Target, a DUF5629 domain-containing protein from Pseudomonas saxonica: MSESNQTLRATLETSDMVVIDGLYAFDFSMDEKGLFIIAMEGRVEKRWNFTAAQIEAAVFNDQLQSWLLNGDAGEHRLVCSNAFTGNNNDEESEVADEA

Starting binder, a nanobody (VHH): QVQLVESGGGLVQPGGSLRLSCAASGFSFSNVAMNWYRQVPGQGLEWVTSISTKGKLIYADSVKGRFTVSRDNPKSTVSLQMNSLKPEDTGVYYCMAYDRSQEELFHWGQGTQVTVSS

Co-folded model of the target and the binder:
Amino acid sequence: MSESNQTLRATLETSDMVVIDGLYAFDFSMDEKGLFIIAMEGRVEKRWNFTAAQIEAAVFNDQLQSWLLNGDAGEHRLVCSNAFTGNNNDEESEVADEA
Amino acid sequence: QVQLVESGGGLVQPGGSLRLSCAASGFSFSNVAMNWYRQVPGQGLEWVTSISTKGKLIYADSVKGRFTVSRDNPKSTVSLQMNSLKPEDTGVYYCMAYDRSQEELFHWGQGTQVTVSS
């Protein structure tokens, strides 16, 4: 049993955002079959798919605070991070008569 | 039809502040996450910040602590307060709506110029 056995899968489960190869993903999803990431390069939509085996093979570089992940098109660098929550919200009351 | 219109850009000295605004129409604003991107000279399009419908606020590392995103759902407006501005913040700032419930997922404004120069 290893306390330093952090995996990319476990990290993604608690992450709000992913940066892939320097591109901020505005969406990603993961299930037992794999990982899907979508981001913009310029105004062109870019998509990445990784298999479960590729996810499990990812290696974390602690110095760069990023994951190295090999896909079908080669190696990719992933940075996983979390959203802020709290006092900068522009909250509204729920409307009671919503159907 | 979806429309996003940015405003509030301008010329400002380093260390100064600007507040950008994005007026939205043509969709259910309160049910859509809103995003700010910028086109920085020499660097391409760069994500700046996002605000979810549930109040999650996400910032690029380069702007954390200096920029604050907010939304006003009754007015269909998202705002970006930019403090402690640096020359590298210079660029065209775009508002973007990402709506998974639509055929067309991405809607962009025309942008507003921000120039940080001494």
């Amino acid at each position: 049993m290893s306390e330093s056995n952090q995996t990319l899968r476990a990290t993604l489960e608690t992450s709000d955002m992913v940066v892939i190869d320097g591109l901020y993903a505005f969406d990603f999803s993961m299930d037992e079959k794999g990982l899907f990431i979508i981001a913009m390069e310029g105004r062109v939509e870019k998509r990445w798919n990784f298999t479960a085996a590729q996810i499990e093979a990812a290696v974390f570089n602690d110095q760069l605070q990023s994951w190295l992940l090999n896909g079908d098109a080669g190696e990719h660098r992933l940075v996983c991070s979390n959203a802020f929550t709290g006092n900068n919200n522009d909250e509204e009351s729920e409307v009671a008569d919503e159907a | 039809q979806v429309q996003l219109v940015e405003s509030g850009g301008g010329l400002v000295q380093p260390g100064g502040s600007l507040r950008l605004s994005c007026a939205a129409s043509g969709f259910s604003f309160s049910n859509v996450a809103m995003n700010w991107y910028r086109q920085v000279p020499g660097q391409g399009l760069e994500w700046v910040t996002s605000i979810s419908t549930k109040g999650k606020l996400i910032y690029a590392d380069s702007v954390k602590g200096r920029f604050t995103v907010s939304r006003d759902n009754p007015k269909s407006t998202v705002s970006l307060q930019m403090n402690s501005l640096k020359p590298e913040d210079t660029g065209v700032y775009y508002c973007m709506a990402y709506d998974r419930s639509q055929e067309e997922l991405f809607h962009w404004g025309q942008g507003t110029q921000v120039t940080v120069s001494s």

The site spans target strand residues D16, M17, F26, D27, F28, S29, F36, I38, M40 and E45, and loop residues Y24, G42, R43, N82, A83, F84, N89, D90 and E92. Numbering runs sequentially along each chain, without an antibody scheme. Every structure and binding change here is a model's prediction, not an observation.

Substitutions are always in the binder, and each variant is compared with the working design, the best so far. We begin with the starting nanobody, which the model cannot place reliably on the target.

Q: Is any binding penalty predicted from G55M/L57I?

A: None, and no bonus either. These CDR2 substitutions add a long hydrophobic side chain and rebranch another, but the binder's position remains uncertain, leaving no contacts to interpret. Neither is kept.

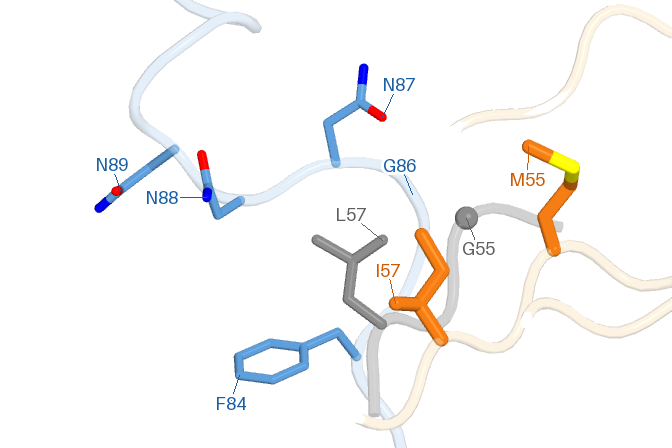
G55M/L57I with target F84 and G86 to N89, showing old side chains in gray, new ones in orange and target residues in blue. Only one of the repeated predictions is pictured each time, with dashes for its possible hydrogen bonds; some don't hold up in repeat predictions, and the text doesn't count them.

Q: Does L57W/Y98K favour or disfavour binding in the model?

A: It disfavours predicted binding and is dropped. CDR2 gains a bulky ring while CDR3 trades one for a positive charge. With neither design reliably docked, contacts cannot explain the decline.

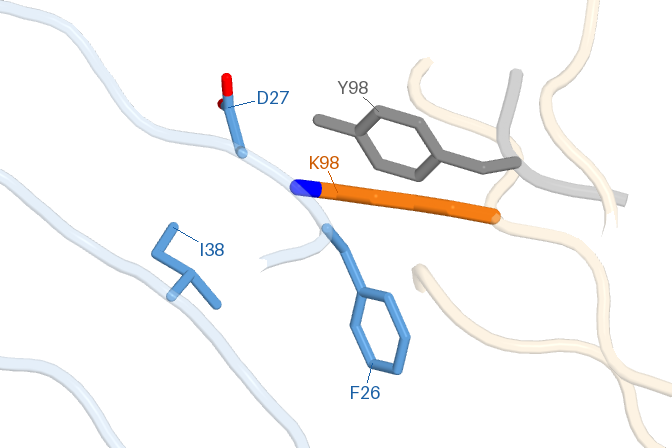
Y98K with target F26, D27 and I38.

Q: True or false: I58S/E103R would cost the binder some of its predicted binding?

A: False; the predicted gain is large, and a credible pose appears. In CDR3, R103 hydrogen-bonds to target S29 and lies against F36. In CDR2, S58 grazes target M17, Y24 and A83. Replacing a negative charge with a positive one may suit this acidic target, as may a smaller residue at 58, but their effects cannot be separated. This becomes the working design.

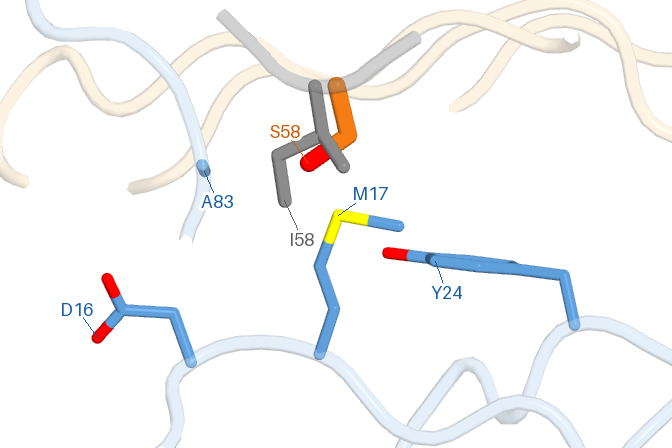
I58S with target D16, M17, Y24 and A83.

Q: Which direction does predicted binding move with S58Y?

A: Downward. Where serine made only light contact, tyrosine presses against target D16, M17 and A83 and hydrogen-bonds to D16. But the pose shifts. Although binder W108 gains contact with target R43, binder Y37, K56 and R103 lose their packing against M40, D16 and F36, respectively. The ring seems too large to fit without disturbing the wider interface, so S58 stays.

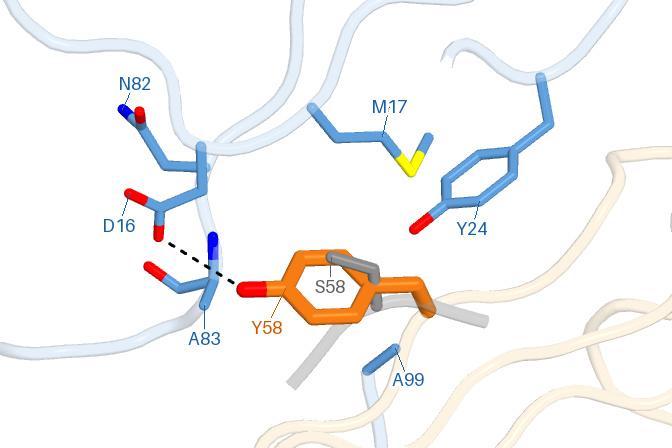
S58Y with target residues including D16, M17, Y24 and A83.

Q: Does I51E/Y98H do anything to modelled binding?

A: Yes, it weakens it greatly, and the pose becomes unreliable. I51 in CDR2 had no lasting target contact, whereas Y98 rested against target F26 and D27 and hydrogen-bonded to D27. Histidine may not reach as tyrosine does, or a charge at 51 may disturb the nanobody's own packing. Both are discarded.

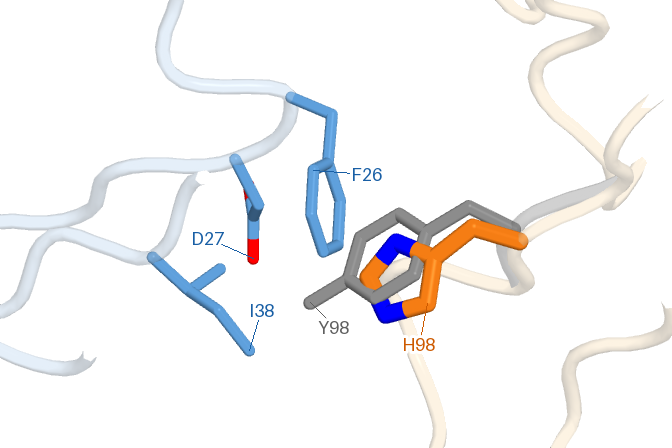
Y98H overlaid on the earlier design's pose, with target F26, D27 and I38.

Q: Any predicted binding penalty from K54E/S58N/E104G?

A: None; the model gives a bonus. N58 settles against target M17 and A83, which serine only grazed. In CDR2, E54 gives up lysine's faint contact with target N88. In CDR3, G104 brushes target E45 and R47, where glutamate brushed R47. Binder R103 also gains a salt bridge to target D27. Asparagine may fill the space without tyrosine's bulk, though no substitution earns the credit alone. All three enter the working design.

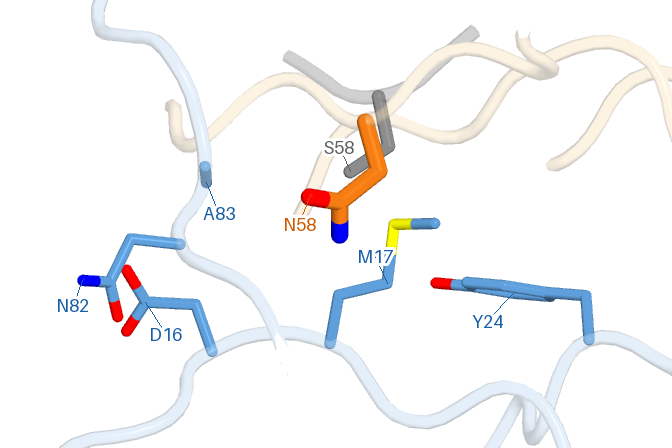
S58N with target D16, M17, Y24, N82 and A83.

Q: Is S52N expected to favour or disfavour binding?

A: It disfavours predicted binding. Neither serine nor asparagine at this CDR2 position holds a contact with the target, so the contacts offer no explanation. S52 stays.

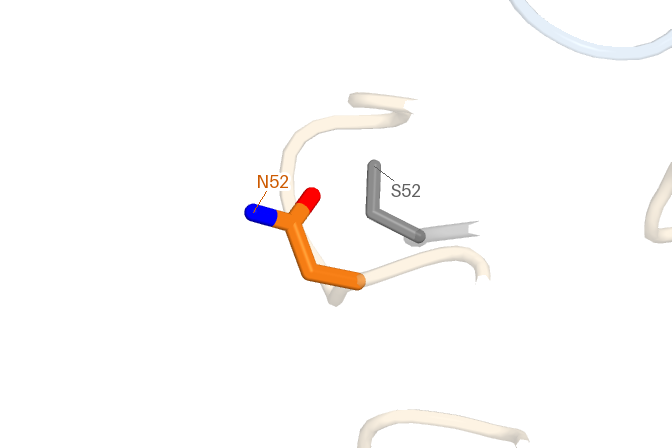
S52N, with no target residue near enough to draw.

Q: True or false: L57N/Y98R would cost the binder modelled binding?

A: True, much is lost in the model, along with any dependable pose. L57 lay against target F84 and G86, with a hydrogen bond between its backbone and that of F84. Y98 engaged target F26 and D27. Arginine could in principle pair with D27, but both substitutions remove a good partner for a phenylalanine ring, which may explain the result. Neither is kept.

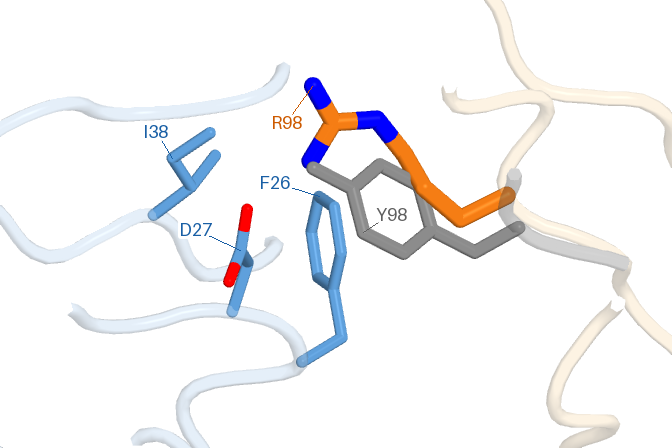
Y98R overlaid on the earlier design's pose, with target F26, D27 and I38.

Q: Which way does computed binding move with L57A/F106R?

A: Steeply downward, and the binder can no longer be placed with confidence. Alanine removes most of the side chain that met target F84. Arginine replaces a CDR3 ring that rested against target M40 and E45. Lost hydrophobic packing at either position could be responsible, and the pair is dropped.

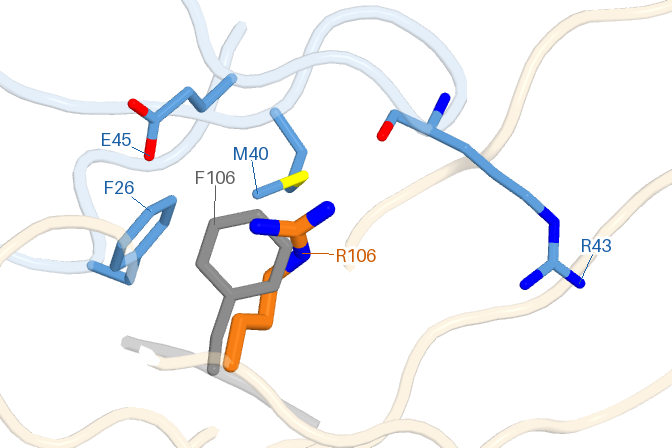
F106R overlaid on the earlier design's pose, with target F26, M40, R43 and E45.

Q: Does E54T do anything to predicted binding at all?

A: Not really; it is neutral in the model, although the pose shifts. Neither glutamate nor threonine here engages the target consistently. E54 stays.

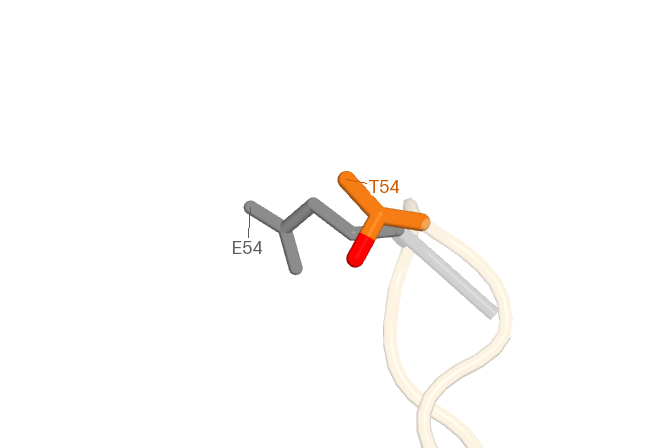
E54T, with the old binder overlaid on the new pose and no target residue near enough to draw.

Q: Is there a computed binding penalty from E54S?

A: None, and no bonus either. Serine also finds no lasting partner on the target. Together with the threonine result, this suggests that the negative charge at 54 contributes little. The working design is unchanged.

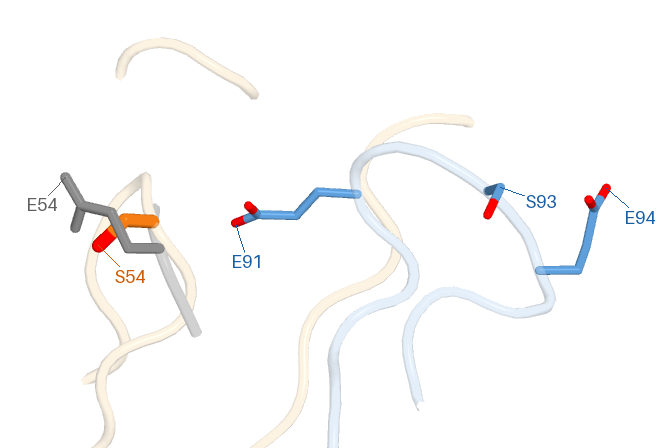
E54S with target E91, S93 and E94.

Q: Does the model find that S30R favours or disfavours binding?

A: It does neither. Arginine might seem a natural partner for the target's acidic tail, but like serine it forms no persistent contact from this CDR1 position. It is not adopted.

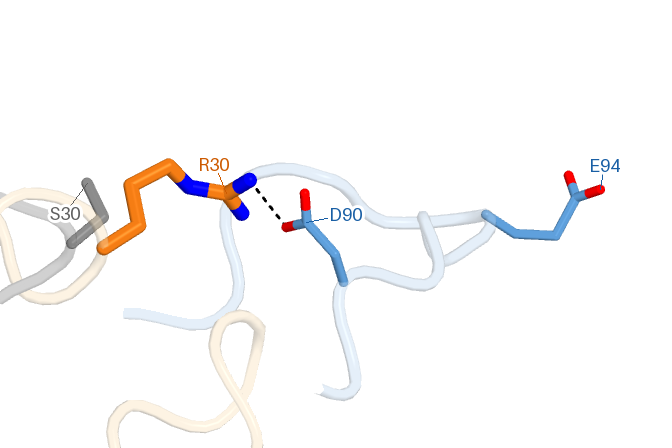
S30R with target D90 and E94.

Q: True or false: F106Y would cost the binder some predicted binding?

A: False; it gains predicted binding. Phenylalanine lay against target M40 and E45, while tyrosine lies against F26 and E45 and hydrogen-bonds to E45. The hydroxyl plausibly satisfies the carboxylate while the ring preserves packing.

Other contacts rearrange too. At target Y24, binder S50 loses its packing and hydrogen bond, while A60 gains packing and D61 a backbone hydrogen bond. Binder R103 loses its salt bridge to target D27. Y106 joins the working design.

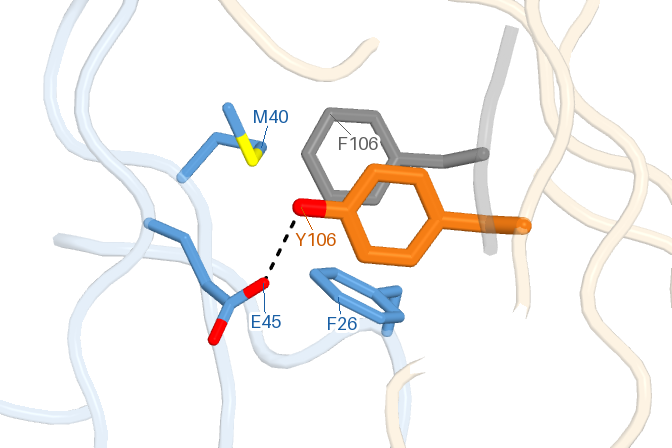
F106Y with target F26, M40 and E45.

Q: In which direction does M34I move modelled binding?

A: Nowhere; it stays about flat. This exchange of hydrophobic side chains in CDR1 makes no sustained target contact before or after. M34 stays.

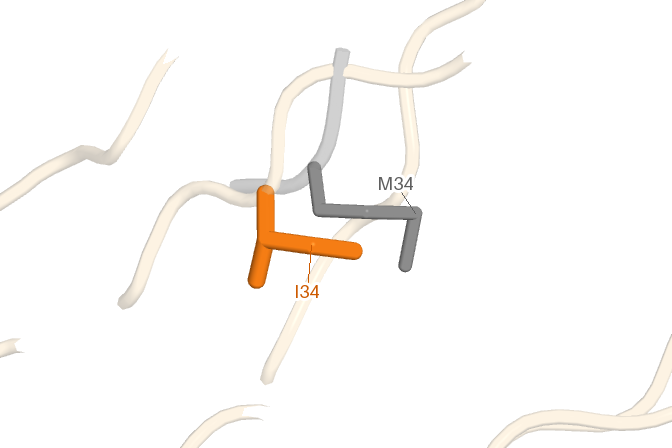
M34I, with no target residue near enough to draw.

Q: Does N35V/L57V do anything to computed binding?

A: Yes, it weakens it greatly, though local contacts change little. V35 in CDR1 skims target F26 as asparagine did, and V57 retains leucine's packing and backbone hydrogen bond with target F84. Elsewhere, binder W108 gains contact with target R43, but Y106 loses its packing against F26 and its hydrogen bond to E45. Those losses may underlie the decline, and either valine could cause them. Both are discarded.

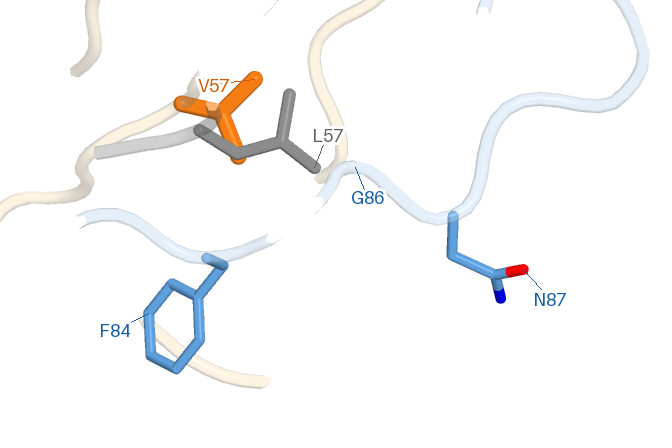
L57V with target F84, G86 and N87.

Q: Any binding penalty expected from L57R/Y98N/R100N?

A: Yes, a large predicted penalty, with no trustworthy pose. The variant replaces the leucine against target F84, the tyrosine against F26 and D27, and a CDR3 arginine that lay along D27 and formed a salt bridge with it. Disturbing both patches at once probably costs too much, though the blame cannot be divided. None is kept.

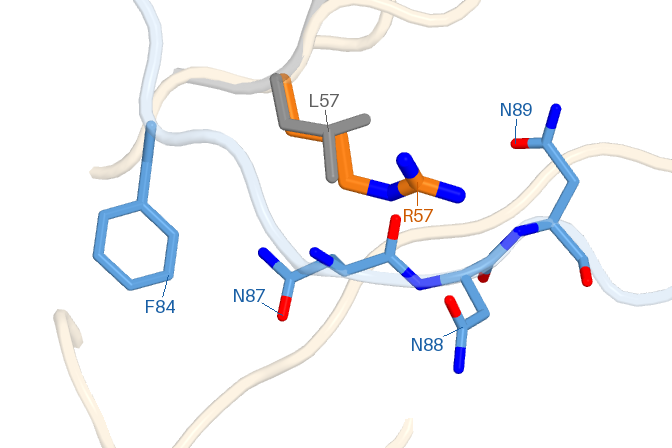
L57R overlaid on the earlier design's pose, with target F84, N87, N88 and N89.

The best design overall carries K54E/I58N/E103R/E104G/F106Y. Its modelled interface is confident, and its predicted binding is far better than the starting nanobody's.

Final sequence: QVQLVESGGGLVQPGGSLRLSCAASGFSFSNVAMNWYRQVPGQGLEWVTSISTEGKLNYADSVKGRFTVSRDNPKSTVSLQMNSLKPEDTGVYYCMAYDRSQRGLYHWGQGTQVTVSS

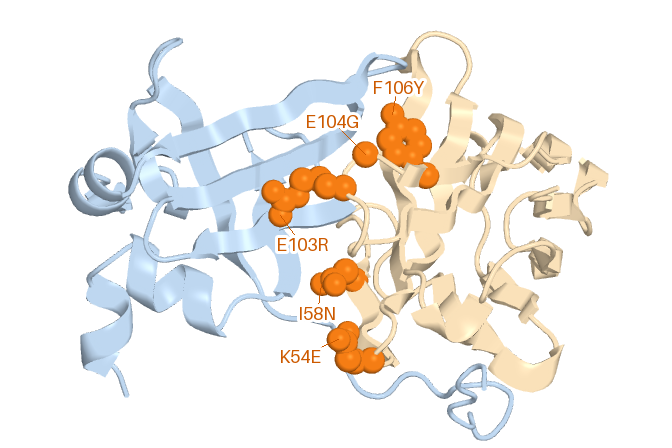
The final complex, with the target pale blue, the binder pale orange and side chains that differ from the start as orange spheres.

So what does this target want? Along its strands, the predictions favour aromatic rings that also donate hydrogen bonds. Binder Y98 and Y106 both meet target F26, bonding to D27 and E45 respectively, with binder M96 adding packing. Long, positive side chains suit this face too: binder R100 pairs with target D27, and R103 reaches S29 and F36.

In CDR2, the predictions favour leucine at 57 and tyrosine at 59 against target F84, a modest polar residue such as asparagine at 58 against M17 and A83, and lysine at 56 opposite D16. The framework completes the interface. Binder Y37 and W108 meet target M40, W47 meets M17 and Y24, and A60 and D61 also engage Y24. Binder L45 rests against target G42, Q39 bonds to R43, and R19 pairs with D90.

The predictions argue against a bulky ring at binder position 58 and asparagine at 52. They also discourage replacing L57 or Y98, or removing the ring at 106, although those changes are tested only in combinations. The single substitutions tried at 30, 34 and 54, which hold no lasting target contact, offer no predicted gain.